# Reading an antibody interface with regulator of ribonuclease activity B

The surface covered by this antibody Fv takes in one face of a helix, an adjoining strand and several loops, mixing acidic side chains with hydrophobic patches. It belongs to regulator of ribonuclease activity B from Humibacillus xanthopallidus, possibly represented here by a single domain. All structures and binding outcomes are computed predictions, with no assay behind them.

Target: MDAEHLLVFPDREAAELVAEQLEAAGLEGVRVVREALAGEDDSEAHEWAVHVRTPDEPAYAVEFLAIAERHDGWYDPHPHG

Starting design: VH: QVQLLESGAELARPGASVKLSCKASGYTFTDYYMQWVRQRPGQGLEWIGAINPGNGNSRYSQKFKGKATLTADTSSSTASMQLSSLASEDSAVYYCARKARGFDYWGQGTSVTVSS VL: DIQMTQSPSSLSASLGGKVTITCKANQDVYLALAWYQHKPGKGPRLLIYYLSKLASGISSRFSGSGSGRDYSFSISNLEPEDAATYYCLQSHRRERTFGGGTKLEIK

The predicted pose of the binder on its target:
Amino acid sequence: MDAEHLLVFPDREAAELVAEQLEAAGLEGVRVVREALAGEDDSEAHEWAVHVRTPDEPAYAVEFLAIAERHDGWYDPHPHG
Amino acid sequence: QVQLLESGAELARPGASVKLSCKASGYTFTDYYMQWVRQRPGQGLEWIGAINPGNGNSRYSQKFKGKATLTADTSSSTASMQLSSLASEDSAVYYCARKARGFDYWGQGTSVTVSS
Amino acid sequence: DIQMTQSPSSLSASLGGKVTITCKANQDVYLALAWYQHKPGKGPRLLIYYLSKLASGISSRFSGSGSGRDYSFSISNLEPEDAATYYCLQSHRRERTFGGGTKLEIK
Repeated sequence: MDAEHLLVFPDREAAELVAEQLEAAGLEGVRVVREALAGEDDSEAHEWAVHVRTPDEPAYAVEFLAIAERHDGWYDPHPHG
Repeated sequence: QVQLLESGAELARPGASVKLSCKASGYTFTDYYMQWVRQRPGQGLEWIGAINPGNGNSRYSQKFKGKATLTADTSSSTASMQLSSLASEDSAVYYCARKARGFDYWGQGTSVTVSS
Repeated sequence: DIQMTQSPSSLSASLGGKVTITCKANQDVYLALAWYQHKPGKGPRLLIYYLSKLASGISSRFSGSGSGRDYSFSISNLEPEDAATYYCLQSHRRERTFGGGTKLEIK
């Protein structure tokens, strides 16, 4: 039973650094995706999403929130609903 | 000890611009995003935006896009916010804050008064 | 955008008492919720981060909790220096949004 996580960052360097750290820690499904910002006509602004899959354990939520917020990002523990 | 020292009060006319500064000390300036927040008279706090001082990447609340411009100077450990096309609604106290686990250190605030 | 509705807007309470302030979000903000104290002439002060974690140097008289869209902040054993305005802040998603604030008076 795996959980999907989304860590979203305001800059690419932070997203790539975090993705490398998660891969080095042995986590699965790590990928970086460039996303248009949520918002009507602000399509030139982008965020950088790091996707990762883990066993479904509560400790990951606190840890991933801390990682995202260190780089002024945000964290979605339920990216698919 | 961490300190954020903001620039002094500003008095400006409508249509002008002002540049507020926030000098950081007691920590590695480039390791933490700097936040900007305002409080209009009799109102609550509003988030304006944030800047990564390490690379200059900035982002803004939708309300403040085109109004505020954030910059950082690593040689002086100073974050700055320029407010453009000032109107009476821009009269407020403006704060800088460091982002760690929450906004853990704040400046003392800079008062901006826009009057004719 | 995530909207935060904070209540009450003001309240009075007695020394040694307990107060509870709430923020209601229009969508789940999970753990990305913090509480700040603000006194006139000073910068705000972080009290609680990640929903319920005490910030460094903050008394355990302050506490936070919540789930779904409903978040609570409490001060127990009220002291005179607790007179202030209190704000929640959500940091889920790109936009950061403060609640409208709660002015606490100690009588």

Numbering is sequential along each chain. Binder residues carry the prefix VH or VL, and the rest belong to the target. Each variant is compared with the parent, the best design so far.

## VL A32G + K53T + E95Q

VL A32G + K53T + E95Q is predicted to bind far more weakly. VL A32 in CDR-L1 only grazes L65 and E69, while VL K53 and VL E95 make no stable contact. The variant has no reliable pose, and the parent's contacts do not explain why.

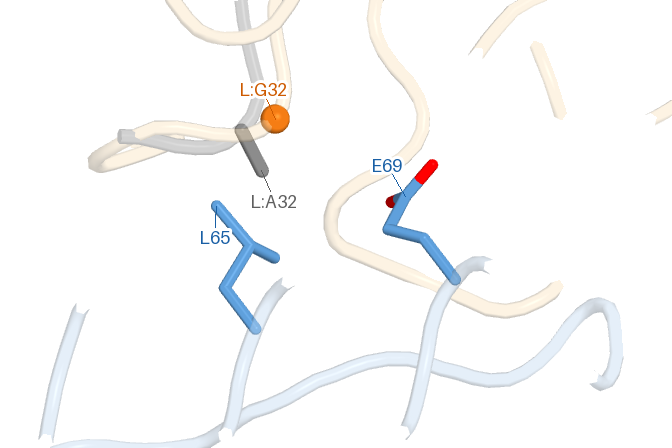
VL A32G near L65 and E69, with the old side chain gray, the new one orange and target residues blue. In every panel, a dashed line is a polar contact in that particular model; the discussion ignores those that don't recur across predictions.

## VL R93G

With VL R93G, the modelled interface deteriorates sharply. This CDR-L3 arginine lies against W74 and forms a salt bridge with D76 on the target's strand. Glycine loses the bridge and hardly reaches W74, suggesting that both length and charge matter. It may also loosen the loop.

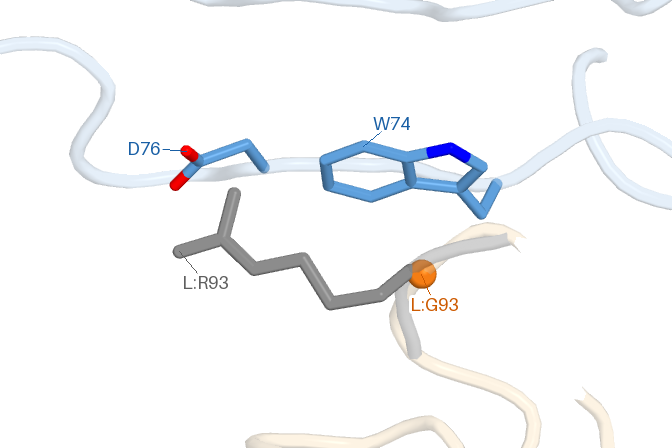
VL R93G with W74 and D76.

## VH N57Q + G102N + VL R93K

VH N57Q + G102N + VL R93K is expected to hurt. In CDR-H2, glutamine gives up the hydrogen bond from VH N57 to the P10 backbone, and VH N102 merely brushes E69. VL K93 keeps the W74 packing but, despite its charge, misses D76. The pose shifts and VH K99 loses its salt bridge to E69. No single mutation can be blamed.

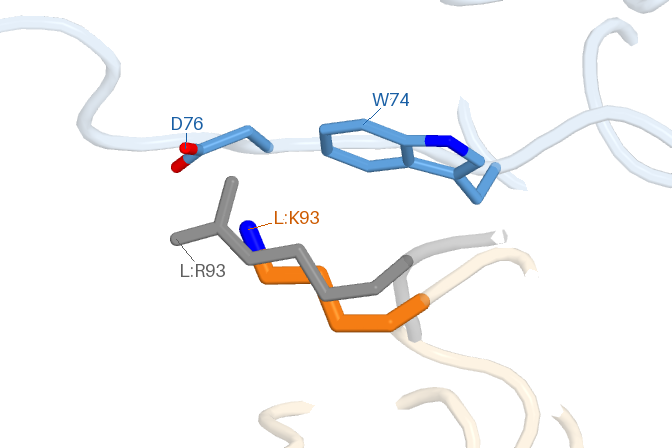
VL R93K with W74 and D76.

## VL L31I + Y50W

For VL L31I + Y50W, the modelled interaction gets weaker. Both positions face the helix. VL I31 keeps L65 but loses V62, while VL W50 in CDR-L2 keeps L65 and A66 but loses E69. The VH N57 bond to P10 and the VL R93 bridge to D76 also disappear. Shape probably matters here as well as hydrophobicity.

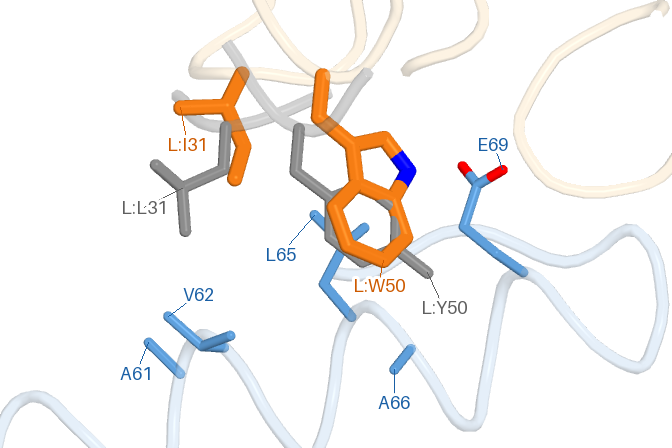
VL Y50W and VL L31I with A61, V62, L65, A66 and E69.

## VL L31Q + R96L

VL L31Q + R96L is predicted to bind much more weakly. The first mutation puts a polar amide where leucine meets V62 and L65, and the second removes the CDR-L3 charge paired with D72. Either could be costly, but no dependable pose emerges to show what the new residues do.

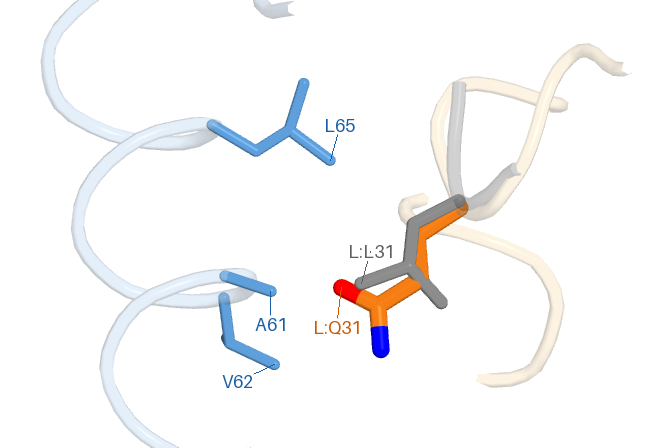
VL L31Q laid onto the parent's pose, with A61, V62 and L65.

## VH Y33R

Under VH Y33R, the modelled interface deteriorates. The CDR-H1 tyrosine rests on P10, H71 and D72 and hydrogen-bonds to D11. Arginine instead bridges to D72 and bonds to the R70 backbone. The pose moves: VH N52 switches from D11 to D72, and hydrogen bonds from VH Q35 to D72 and VH N57 to P10 vanish. A new charge pair apparently cannot replace the ring's fit.

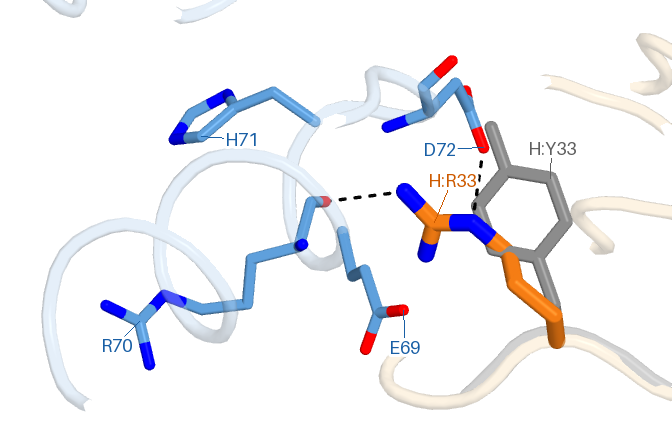
VH Y33R with E69, R70, H71 and D72, the parent laid onto the new pose.

## VH Y33R + N57I

VH Y33R + N57I is expected to hurt binding. VH R33 again engages R70 and D72 in a shifted pose. Isoleucine lacks the amide that bonds to the P10 backbone and finds no lasting contact. VL Y50 gains a hydrogen bond to E69, seemingly too little to offset the lost hold on P10 and D11.

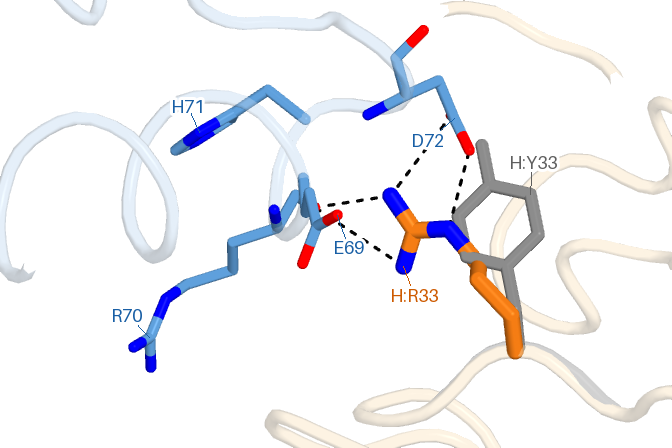
VH Y33R with E69, R70, H71 and D72, the parent laid onto the new pose.

## VH Y33D + VL L31P

With VH Y33D + VL L31P, the modelled interaction weakens. VL P31 extends its packing to A61 and Y75, but VH D33 puts a negative charge beside D72. The pose shifts, breaking hydrogen bonds from VH Q35, VH N52 and VH N57. Repulsion and loss of the ring are plausible causes, though the proline's effect is not isolated.

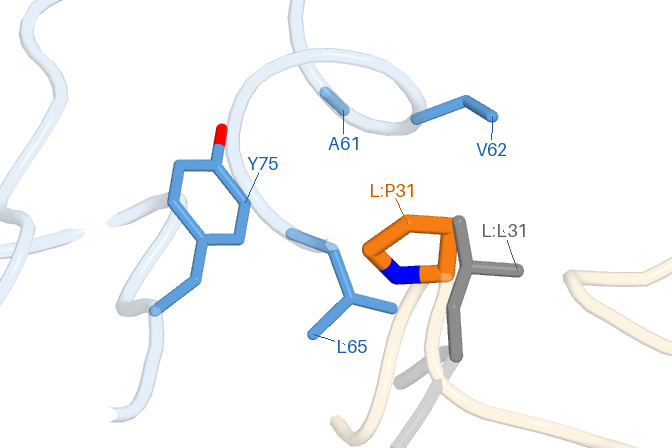
VL L31P with A61, V62, L65 and Y75.

## VH Y33V + VL Y50H + R93Q

VH Y33V + VL Y50H + R93Q is predicted to bind far more weakly. It replaces the ring over P10 and H71, shrinks the ring on the helix and removes the charge facing D76. No credible pose results, so these likely costs cannot be separated.

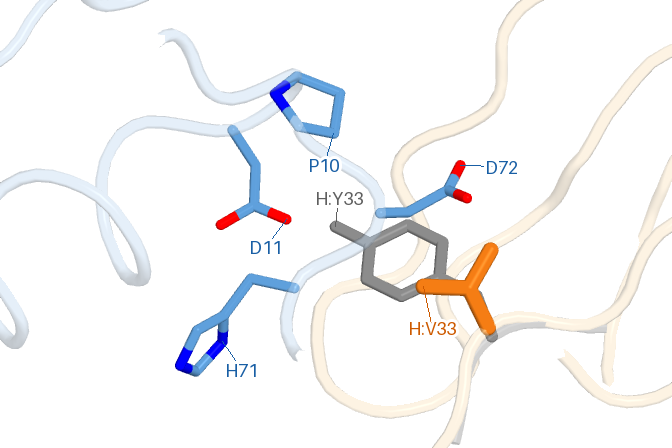
VH Y33V laid onto the parent's pose, with P10, D11, H71 and D72.

## VH R59P + VL S91P

For VH R59P + VL S91P, the modelled interface deteriorates greatly. VH R59 in CDR-H2 touches P10 and holds D72 by both backbone and side chain, while VL S91 in CDR-L3 hydrogen-bonds to E69. Proline can donate neither hydrogen bond and may distort the backbone. The variant's pose is uncertain, and the starting design remains the parent.

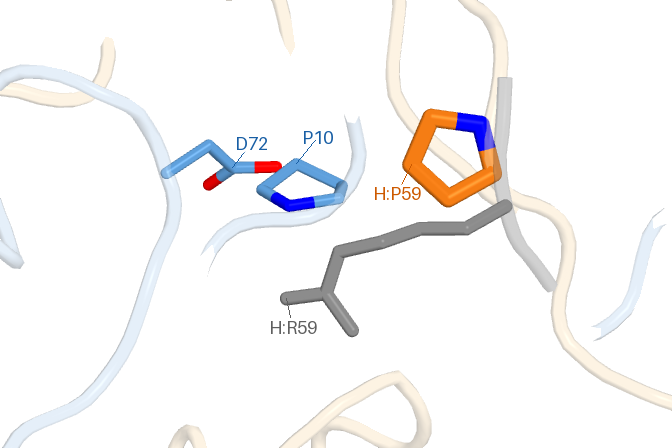
VH R59P with P10 and D72.

## VH D31S + A100L

VH D31S + A100L is predicted to bind more tightly. Position VH 31, previously without a steady partner, makes a backbone hydrogen bond to R70, which VH L100 in CDR-H3 lightly touches. VH Y32 also settles against R70, and VH K99 gains a bridge to D72. Engaging the end of the helix may explain the gain, though neither mutation is tested alone. Both carry forward.

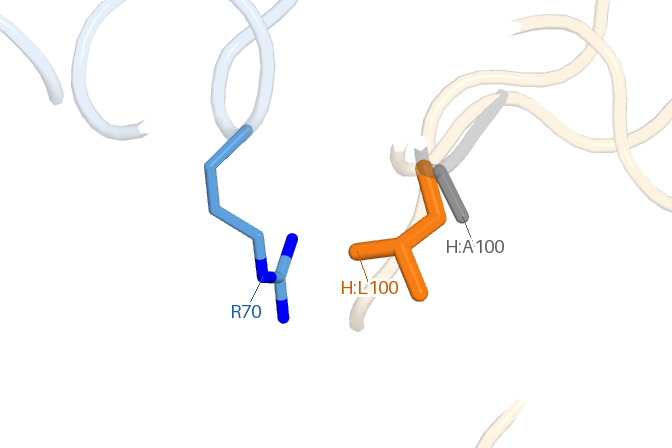
VH A100L with R70.

## VL R93I

VL R93I is expected to hurt considerably. In this parent, the arginine only skims W74 and D76, and isoleucine keeps just a faint touch on W74. New polar contacts even appear elsewhere, so the contacts explain the size of the loss poorly. Still, every replacement of VL R93 so far accompanies weaker predicted binding.

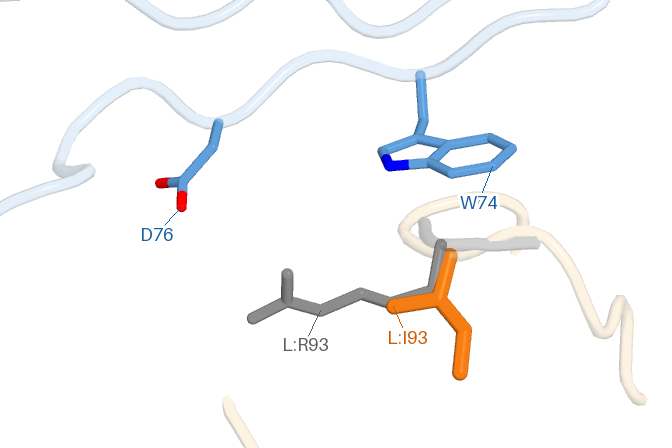
VL R93I with W74 and D76.

## VL A55Q

With VL A55Q, the modelled interaction is essentially unchanged. Neither residue at this CDR-L2 position makes a stable target contact, which probably accounts for the tolerance. The parent is kept.

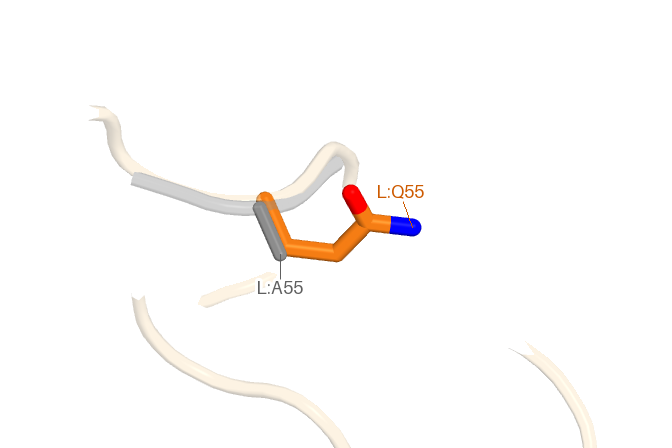
VL A55Q, with no target residue close enough to be drawn.

## VH R101D

With VH R101D, the modelled interface improves. The CDR-H3 arginine has no steady partner, whereas aspartate forms a salt bridge with R70, and VH L100 now packs against that residue too. VH S31 and VH Y32 release R70, and VH K99 loses its D72 bridge. Complementing the local positive charge appears to outweigh these losses, even on an acidic target. This variant becomes the parent.

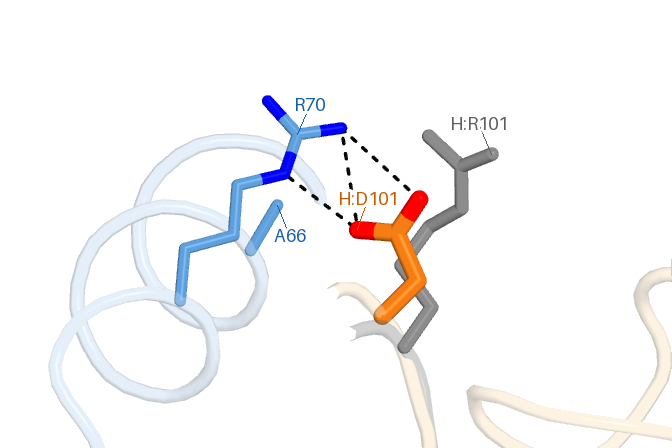
VH R101D with A66 and R70.

## VH G54Y + R59K + VL A55Q

For VH G54Y + R59K + VL A55Q, the modelled interaction gets stronger. VH K59 preserves the salt bridge and backbone bond to D72 but leaves P10. Neither VH Y54 in CDR-H2 nor VL Q55 holds a target contact. Elsewhere, VH Y33 gains packing with D11 and VL H92 with D76. VL A55Q alone was neutral in an earlier parent, hinting at the VH mutations, but the source of the gain is unclear. All three are kept.

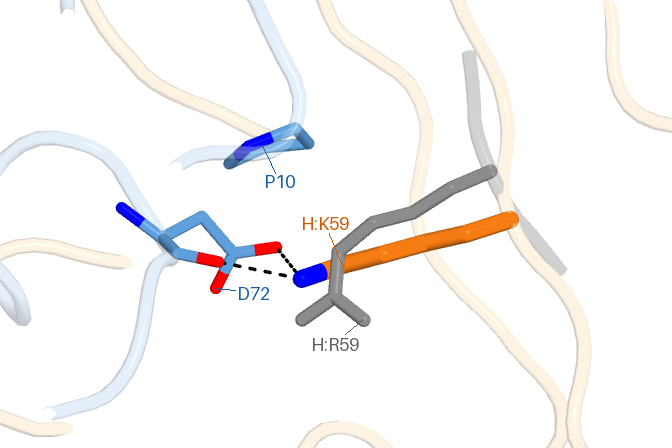
VH R59K with P10 and D72.

## The resulting design

The best design combines VH D31S + G54Y + R59K + A100L + R101D with VL A55Q. It is predicted to bind far more tightly than the start, with a confidently modelled interface.

Final design: VH: QVQLLESGAELARPGASVKLSCKASGYTFTSYYMQWVRQRPGQGLEWIGAINPYNGNSKYSQKFKGKATLTADTSSSTASMQLSSLASEDSAVYYCARKLDGFDYWGQGTSVTVSS VL: DIQMTQSPSSLSASLGGKVTITCKANQDVYLALAWYQHKPGKGPRLLIYYLSKLQSGISSRFSGSGSGRDYSFSISNLEPEDAATYYCLQSHRRERTFGGGTKLEIK

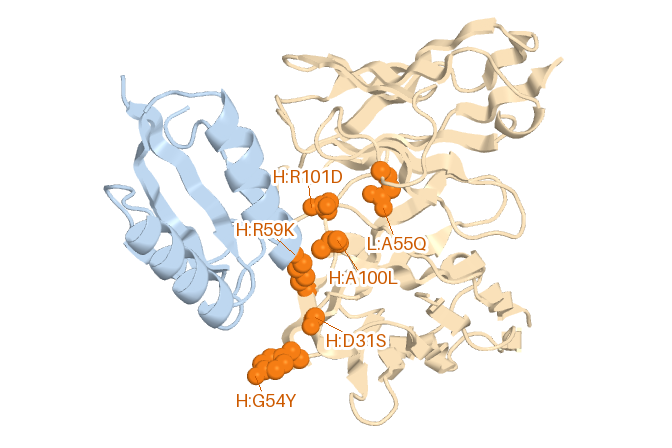
The final complex, with the target pale blue, the binder pale orange and side chains that differ from the start as orange spheres.

## What the target asks of a binder

The predictions favor positive side chains facing the acidic residues: VH K59 and VL R96 at D72, VH K99 at E69, and arginine at VL 93, spanning W74 and D76. Around R70, they favor an acidic residue at VH 101, with VH L100 packing alongside.

The favored designs keep tyrosine at VH 33, with CDR-H2 asparagines bonding to P10 and D11, while VH Q35 and VL S91 supply hydrogen bonds to D72 and E69. VL L31 and VL Y50 cover the hydrophobic helix face.

The predictions argue against replacing VH Y33 or VL R93. More tentatively, because those mutations come in combinations, they disfavor negative charge beside D72, removing its positive partners, prolines in place of hydrogen-bond donors, and reshaping the side chains on the helix.